# Recognizing a helical face of 2-hydroxymuconate tautomerase

A surface built from helices can present very different chemistry within a few turns. On the bacterial enzyme 2-hydroxymuconate tautomerase, a stretch rich in alanine and valine lies beside one bearing aspartate and glutamate. An antibody that spans both has to cover nonpolar side chains while leaving the nearby carboxylates either hydrated or suitably paired.

The target sequence: MPFARLTMSLDLPVDQRRDLCNELTDLIASALGKRRELTSVLMEVMDVHHWTVGGTDQPTAAHLEVCVTAGTNTEEQKAVFMVGAMALLRSALPDLNPATYIVVKEHPGTDWGYDGRSQADRARRRG

The starting antibody Fv: VH: QVQLVQSGAEVKKPGASVKVSCKASGYTFTKHFIHWVRQAPGQGLEWVGWISPDVGISFYAQKFRGRVTMTRDTSISTAYMELSRLRSDDTAVYYCARLEVTSLRQAKMYWGRGTLVTVSS VL: QAVLTQPPSVSGAPGQRVTISCTGSSSNIGAGSRIHWYQQLPGTAPKLLIYGNSYRPSGVPDRFSGSKSGTSASLAITGLQAEDEADYYCQSGGIASLNLVFGGGTQLTVL

Folding the sequences together gives this model.
């Protein structure tokens, strides 16, 4: 059920973008315990001229955000995900600055959902 | 050149613990994960988990959670795998391996020679 | 636990072509998961033979090739040689996502 947004400054060949999407989807499933078939990944490419670290333009940059339901992941699961995601990004995007951010955005189950139903409603229906 | 040198064979009784070491050389130890994979006699390969030597974070296969602990000592470039509450079906060769990924299509894997752990009464 | 199914054994004569299958599902291979192949000679550690479905690492002879279609992957060995007698494993999961799932292995006998 998670939604992930990956923003990158480097446009990758179609095959490499597909590989990265599948690797990220697999990592979300293994590290965060989410259903692979419901994991949505959006990949965006941005102009390098507007991405800085410490005020310095970065030739290669990335930012990753993953939305999950609050209370469904432990601190340890998030730490494993951040370590694995950083390694994945480095394998696809050379020379990433260490100040590359991976954010786990926790939402109350009432505040998001899919197919028109909140995660809180889905949790109540499961019992 | 990349080398992973593992500790010697161990014989243990059921209920004991074993700690296998894996000393790395020929690369910057903290830059690459160390995987642990075991192989019981006459059986296939079974992934146990990995450790990030830089951060010290580990991730274990479900089957081993609660019994395995992976650690490292960065000052001597050495990774460790400790398996507790041993049983006879834990008898296996335990390998450490380093995966080098310079792109998603150019991966190399470097394996230790393995450490035989025998669990018998 | 084998979510990847391999034949337990295959055989071939010197100079022949053999193939080793690795059958997965719509949730792994069919969903774009990559398949890697390992060779394990008797008494030795496994060696990465094919990565990312079809790519050969440096030092692997070109008579080894890999392919993937649908929910299955295949390792092909042409010009079979006595030294090819080994166990062969497929492995799914992202190499960079660090979750390694091995097939049950295939024992290749050179007749």
């Amino acid at each position: 059920m998670p939604f992930a947004r990956l923003t990158m400054s480097l446009d990758l060949p179609v095959d490499q973008r597909r590989d990265l999407c599948n690797e990220l989807t697999d990592l979300i499933a293994s590290a965060l315990g989410k259903r692979r078939e419901l994991t949505s990944v959006l990949m965006e490419v941005m102009d390098v001229h507007h991405w800085t670290v410490g005020g310095t333009d970065q030739p290669t940059a990335a930012h990753l955000e993953v939305c999950v339901t609050a209370g469904t992941n432990t601190e340890e699961q998030k730490a494993v995900f951040m370590v694995g995601a950083m390694a994945l990004l480095r394998s696809a995007l050379p020379d990433l600055n260490p100040a590359t951010y991976i954010v786990v955005k926790e939402h109350p189950g009432t505040d998001w959902g899919y197919d028109g139903r909140s995660q809180a409603d889905r949790a109540r229906r499961r019992g | 050149q990349v080398q992973l040198v593992q500790s010697g064979a161990e014989v243990k009784k059921p209920g004991a613990s074993v700690k296998v070491s894996c000393k790395a050389s020929g690369y910057t130890f903290t830059k690459h994960f160390i995987h642990w994979v075991r192989q019981a006699p006459g059986q296939g390969l079974e992934w146990v988990g990995w450790i990030s030597p830089d951060v010290g974070i580990s991730f274990y296969a479900q089957k081993f959670r609660g019994r395995v602990t992976m650690t490292r000592d960065t000052s001597i470039s050495t990774a460790y795998m400790e398996l507790s509450r041993l049983r006879s079906d834990d008898t296996a060769v335990y390998y450490c391996a380093r995966l080098e990924v310079t792109s998603l299509r150019q991966a190399k894997m470097y394996w230790g020679r393995g450490t035989l752990v025998t669990v018998s009464s | 636990q084998a979510v990847l199914t391999q034949p337990p054994s295959v055989s071939g004569a010197p100079g022949q072509r053999v193939t080793i299958s690795c059958t997965g599902s719509s949730s792994n291979i069919g969903a774009g998961s990559r398949i890697h192949w390992y060779q394990q000679l008797p008494g030795t550690a496994p060696k990465l033979l094919i990565y990312g479905n079809s790519y050969r690492p440096s030092g692997v002879p070109d008579r080894f090739s890999g392919s993937k279609s649908g929910t299955s992957a295949s390792l092909a060995i042409t010009g079979l040689q006595a030294e090819d007698e080994a166990d062969y494993y497929c492995q799914s999961g992202g190499i960079a996502s660090l979750n390694l799932v091995f097939g049950g292995g295939t024992q290749l006998t050179v007749l």

Each chain is numbered sequentially as shown, without an antibody numbering scheme. The prefixes H: and L: mark the binder's heavy and light chains, and residues without a prefix belong to the target. All structures and binding changes here are computed, and none is measured.

In the starting model, H:W50, H:V55, H:I57 and H:F59 of CDR-H2 gather around V80 and V83, while H:F33 covers V83 and A87. CDR-H3 reaches S91, D19 and D15, and the backbone of L:I95 forms a hydrogen bond with E23. Each step makes one mutation in the current lead, the best design so far, which at the outset is this Fv.

## The nonpolar patch and its acidic border

Step 1 is F to Y at position H:59, adding a hydroxyl to a ring that rests on V80. Predicted target engagement is comparable to that of the current lead, and the mutation is not kept. The tyrosine still lies against V80, and elsewhere L:S33 gains a hydrogen bond to D26. The ring common to both residues probably does the same job in each.

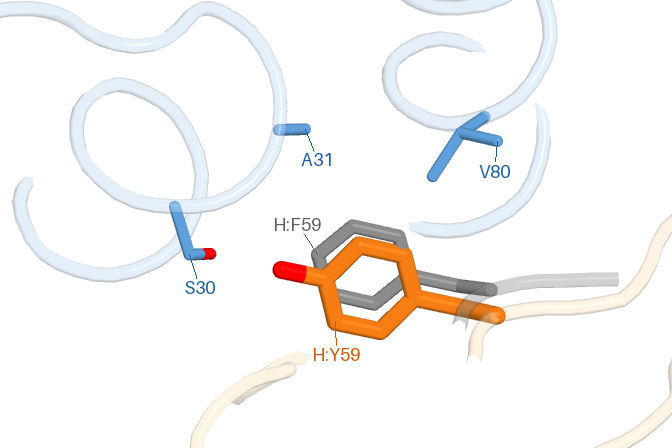
F to Y at position H:59 beside S30, A31 and V80, with the old side chain gray, the new one orange and target residues blue. Dashes in these pictures mark polar contacts in a single prediction; the description keeps to bonds found in a majority of the models.

Step 2, R to A at position L:34, removes a positive CDR-L1 side chain that only grazes D19. With alanine in place, the binder matches the current lead in predicted binding, so arginine stays. The alanine has no lasting target contact, while the backbone of L:G94 picks up a hydrogen bond to E23. In this pose, mere proximity to a carboxylate appears to be worth little.

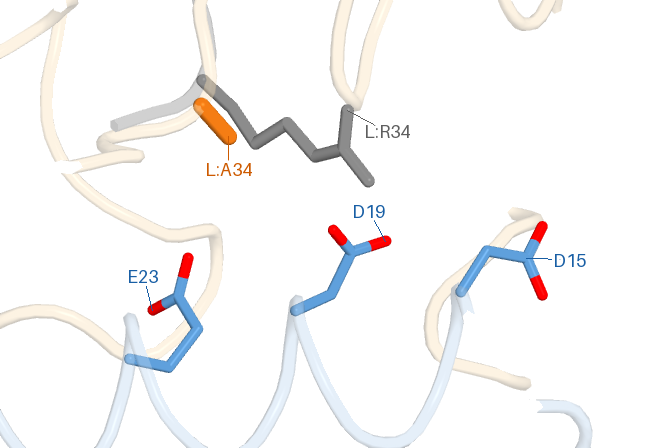
R to A at position L:34, with target residues D15, D19 and E23.

Step 3 is A to W at position L:96 in CDR-L3, where the alanine brushes E23 and G84. For this variant, the interface is predicted to bind no differently, and the lead stands. The tryptophan lies against E23, A87, L88 and S91, and its backbone hydrogen-bonds to E23. H:R105 also packs against D15, and L:S97 against D26. The contacts do not explain why so much added packing brings no gain.

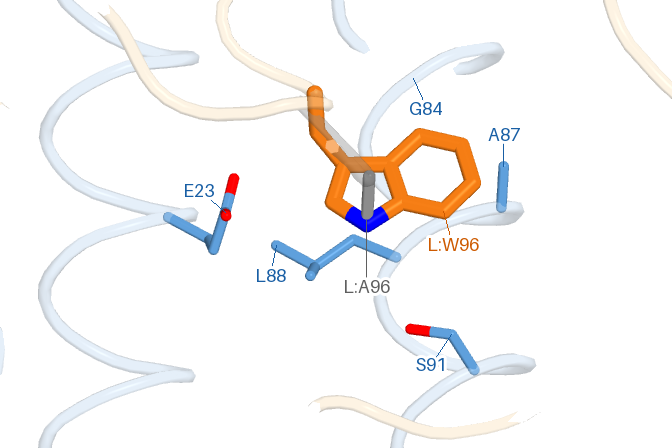
A to W at position L:96, with target residues E23, G84, A87, L88 and S91.

Step 4, F to M at position H:33, replaces the CDR-H1 ring covering V83 and A87 with a flexible nonpolar chain. The mutation seems inconsequential for computed binding and is set aside. Methionine only skims V83, G84 and A87, and the hydrogen bond from L:S33 to D26 appears again. Either close aromatic packing is dispensable here or other adjustments offset its loss.

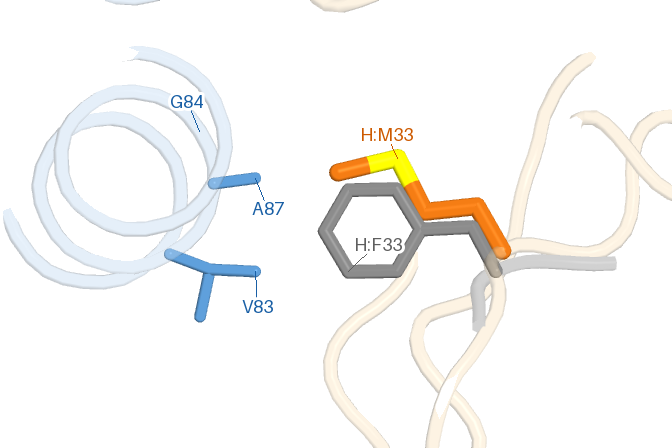
F to M at position H:33, with target residues V83, G84 and A87.

Step 5 is G to R at position L:94, a glycine in slight contact with E23 and D26. Once it is made, the binder is expected to grip about as tightly as the current lead, which is retained. The arginine lies against E23 without forming a salt bridge, and the pose shifts. The L:A31 backbone gains a hydrogen bond to N22 as the L:I95 backbone loses its bond to E23, plausibly an even trade.

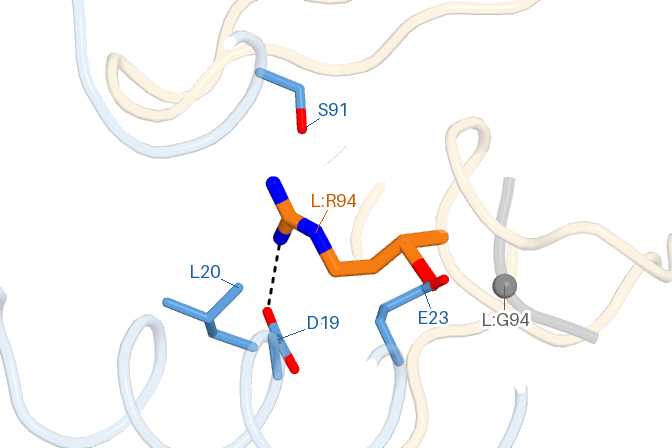
G to R at position L:94, with target residues D19, L20, E23 and S91.

Step 6, S to G at position L:33, deletes a side chain that scarcely reaches D26 and R36. After this mutation, the binder is predicted to bind much as before, and serine stays. Glycine makes no stable target contact, while H:I57 picks up packing against A79. The serine's marginal contacts probably contribute little.

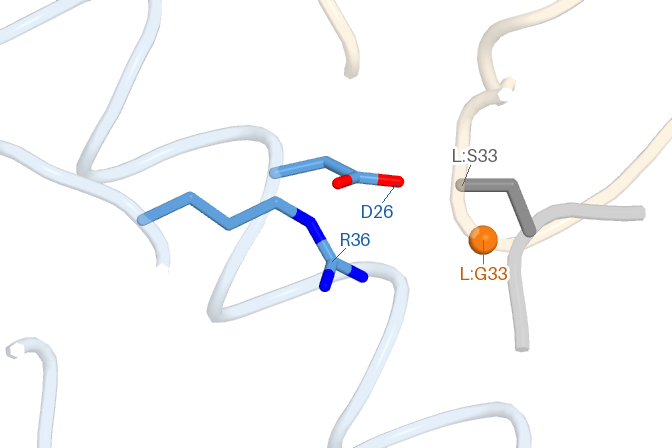
S to G at position L:33, with target residues D26 and R36.

## CDR-H2 and the light-chain loops

Step 7 is I to N at position H:57, exchanging the hydrocarbon that sits on V80 and V83 for an amide of similar size. Predicted target engagement is greatly reduced relative to the current lead, and the mutation is rejected. The variant has no reliable modelled pose, so its contacts cannot be described. A likely cause is that an amide gives up water on burial, and valine side chains offer no hydrogen bonds in return.

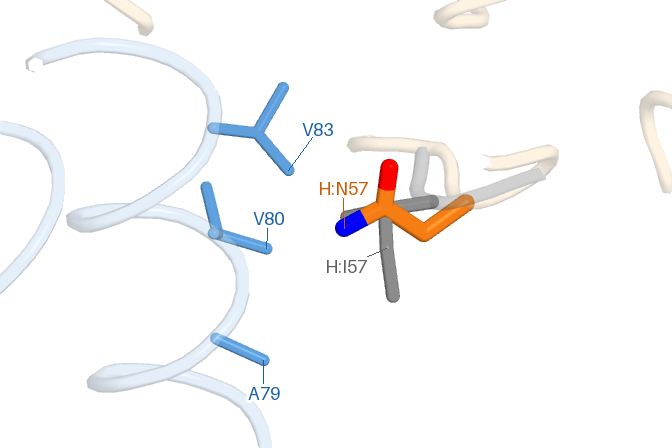
I to N at position H:57, with target residues A79, V80 and V83.

Step 8, I to F at position H:57, puts an aromatic ring in place of the same isoleucine on V80 and V83. With phenylalanine there, the binder underperforms the current lead in predicted binding, and isoleucine stays. The ring meets A79 and V83 but no longer packs against V80. Nonpolar character alone seems insufficient, perhaps because a large, flat group fits poorly against these valines.

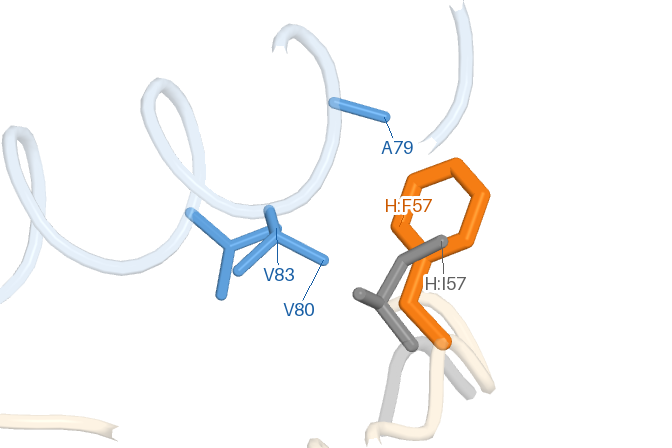
I to F at position H:57, with target residues A79, V80 and V83.

Step 9 is R to H at position L:34, the arginine at the fringe of D19. For the histidine variant, the modelled interface binds about equally well, leaving the lead unchanged. The imidazole both touches D19 and hydrogen-bonds to it. Since arginine, alanine and histidine all fare alike, the new bond may only repay the cost of displacing water from the carboxylate.

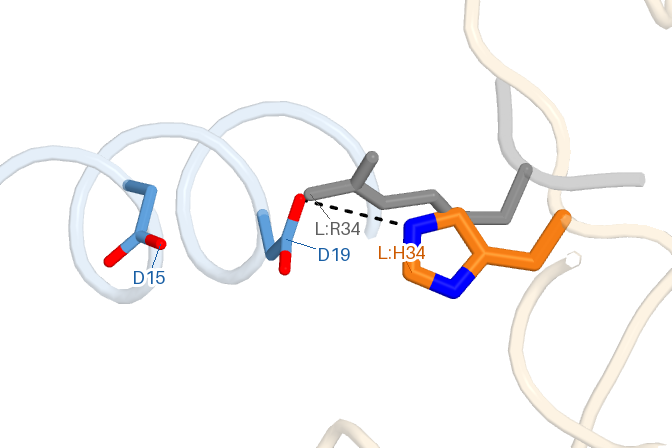
R to H at position L:34, with target residues D15 and D19.

Step 10, A to H at position L:96, again enlarges the alanine that lightly touches E23 and G84. Placed in the current lead, it appears to make no difference to predicted binding and is not carried forward. Histidine contacts L88, hydrogen-bonds to S91 and bonds to E23 through its backbone, while L:S97 settles against D26. Together with the tryptophan result, this suggests a position that accommodates bulk without rewarding it.

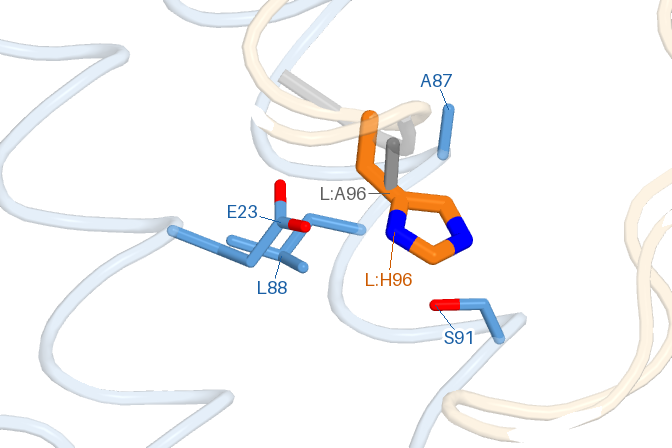
A to H at position L:96, with target residues E23, A87, L88 and S91.

Step 11 is I to V at position H:57, trimming one carbon from the side chain on V80 and V83. Once it is made, the binder is predicted to grip the target more tightly, and this variant becomes the current lead. Valine holds V80 and V83 and adds A79. Elsewhere, H:L104 gains a backbone-to-backbone hydrogen bond with S91, and L:S33 bonds to D26.

A compact, branched hydrocarbon may let the Fv seat more snugly, avoiding both the polarity of asparagine and the bulk of phenylalanine. The bond to D26 is unlikely to be the whole cause, since it also forms in steps 1 and 4 without benefit.

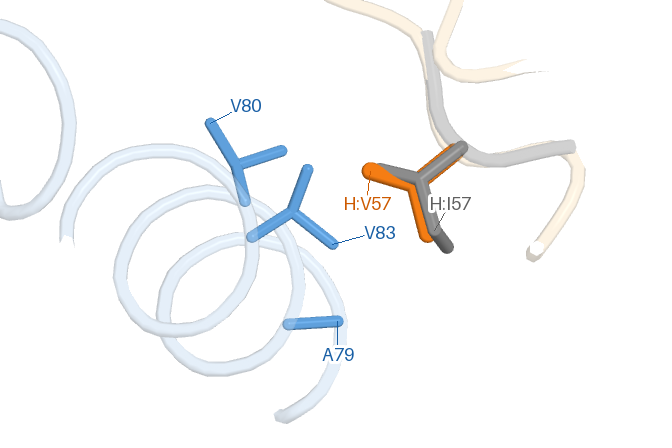
I to V at position H:57, with target residues A79, V80 and V83.

Step 12, made in the lead that now carries H:V57, is S to N at position L:33, the serine hydrogen-bonded to D26. After the mutation, the binder is expected to bind as before, and serine is retained. Asparagine makes only glancing contact with D26 and R36. Losing the hydrogen bond at no evident cost is a further sign that it matters little.

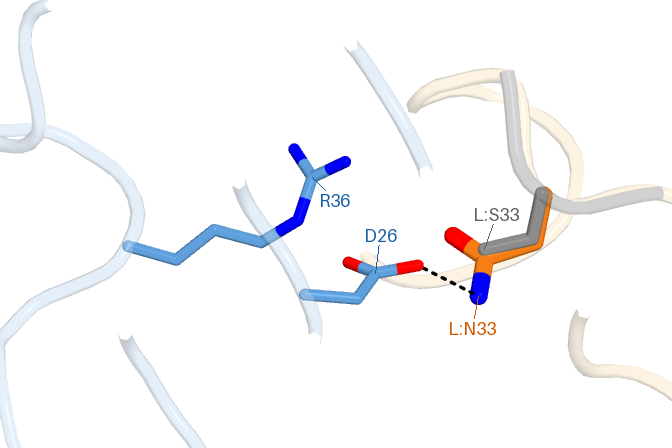
S to N at position L:33, with target residues D26 and R36.

## CDR-H3 and the polar rim

Step 13 is L to Y at position H:104. In the current lead, this leucine rests on Q16 and A92 and pairs its backbone with that of S91. Computed target engagement is comparable, and the lead stays. Tyrosine keeps the backbone bond, lies against Q16 and D19, and hydrogen-bonds to D19. The L:A31 backbone switches its hydrogen bond from R36 to N22, H:R105 comes off Q16, and L:S33 loses its bond to D26. The gains and losses may cancel.

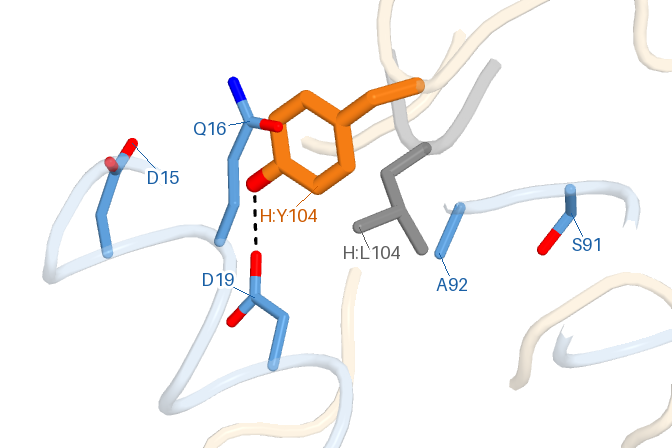
L to Y at position H:104, with target residues D15, Q16, D19, S91 and A92.

Step 14, L to H at position H:104, puts a smaller polar ring where leucine meets Q16, A92 and the S91 backbone. With histidine in place, predicted binding matches that of the current lead, and leucine stays. Histidine merely brushes Q16 and lacks the bond to S91. The contacts of H:R105 with Q16, L:A31 with R36 and L:S33 with D26 also disappear. The contacts leave it unexplained why these losses carry no penalty.

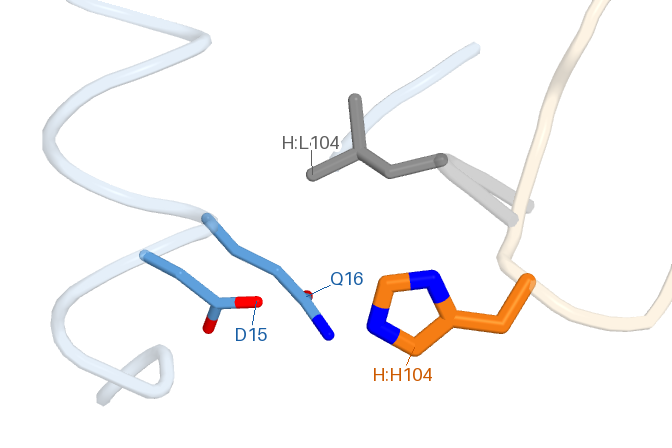
L to H at position H:104, with target residues D15 and Q16 and the old binder superimposed on the new pose.

Step 15 is Y to I at position L:55, a CDR-L2 tyrosine just within reach of D15. For this variant, predicted binding is no different, and it is not adopted. Isoleucine has no persistent target contact. H:R105 gains a salt bridge to D19, while L:L98 loses its packing against the target's A31. The position is probably too peripheral for this exchange to count.

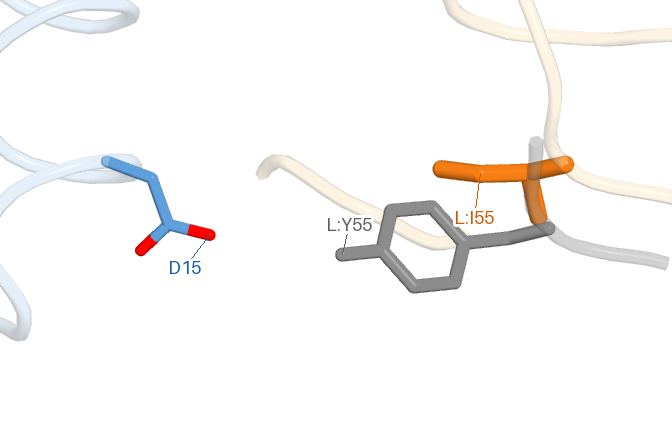
Y to I at position L:55, with target residue D15.

Step 16, A to E at position L:31, adds a negative charge to a residue whose backbone hydrogen-bonds to R36. The mutation seems neutral for modelled binding, so alanine remains. Glutamate forms no salt bridge with R36 or any other steady target contact, and the bond from L:S33 to D26 is lost too. The carboxylate presumably stays in water, and the lost bonds appear to be expendable.

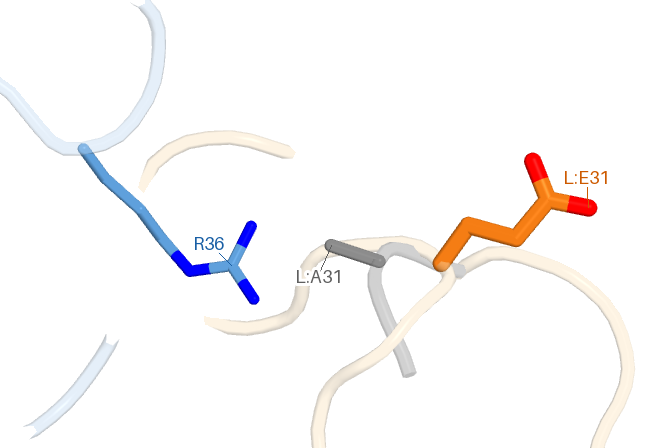
A to E at position L:31, with target residue R36.

Step 17 is K to L at position H:108, a CDR-H3 lysine with no sustained target contact. Once it is made, the binder is predicted to hold the target more tightly than the current lead does, and the mutation is kept. Leucine makes no steady contact either, but the pose shifts. H:S52 comes against V83 as H:F59 leaves V80. H:L104 moves from Q16 to D19, and its backbone still hydrogen-bonds to S91, though no longer to that residue's backbone.

The effect therefore looks indirect. Replacing a charge with a hydrocarbon might alter how CDR-H3 sits within the Fv, but the contacts do not establish a mechanism.

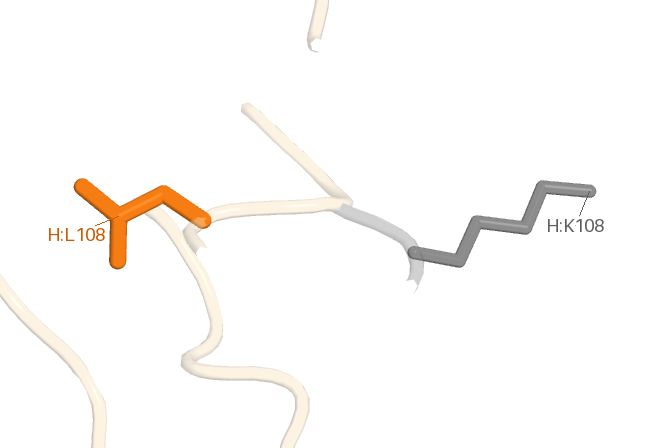
K to L at position H:108, with the old binder superimposed on the new pose and no target residue near enough to draw.

## The interface as a whole

The best design combines I to V at position H:57 with K to L at position H:108. It is predicted to bind far better than the starting Fv, and its interface is modelled with confidence.

Its sequence: VH: QVQLVQSGAEVKKPGASVKVSCKASGYTFTKHFIHWVRQAPGQGLEWVGWISPDVGVSFYAQKFRGRVTMTRDTSISTAYMELSRLRSDDTAVYYCARLEVTSLRQALMYWGRGTLVTVSS VL: QAVLTQPPSVSGAPGQRVTISCTGSSSNIGAGSRIHWYQQLPGTAPKLLIYGNSYRPSGVPDRFSGSKSGTSASLAITGLQAEDEADYYCQSGGIASLNLVFGGGTQLTVL

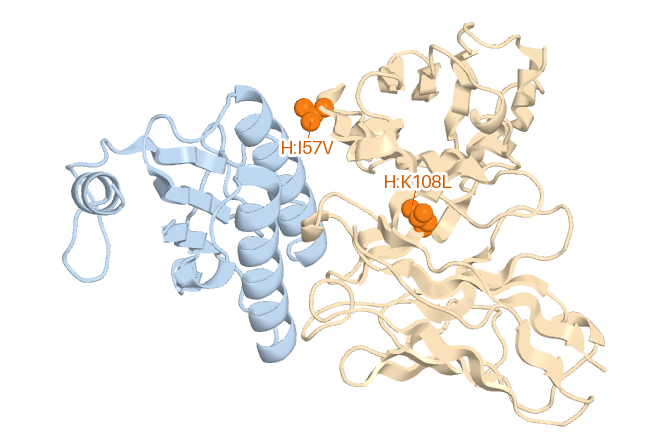
The whole final complex, with the target pale blue, the binder pale orange and the side chains that differ from the start as orange spheres.

The predictions favor a closely fitted, largely nonpolar cover over the helix running from A79 to A92. H:V57 lies on A79, V80 and V83, with H:W50, H:S52, H:V55 and H:F33 also converging on V83. L:I95 covers G84, A87 and L88, and H:L104 spans D19, L20, L88 and A92. H:V101 rests on S91, which also hydrogen-bonds to the backbones of H:S103 and H:L104. Several of these binder residues are never mutated, so their importance is inferred from the model alone.

Along the more polar helix, L:R34 forms a salt bridge with D19 and H:Q106 hydrogen-bonds to E23. L:A96 sits against E23, D26 and L27 with its backbone bonded to S30, and L:L98 bridges S30, A31 and V80. Added bulk, charge or hydrogen bonds along this border bring no predicted gain, although those tests precede the shift to the final pose.

The clearest preferences are for a small, branched, nonpolar side chain at H:57 and for leucine over lysine at H:108, outside the contact surface. What the predictions argue against is a bulky ring at H:57 and, most strongly, a polar amide there, facing V80 and V83.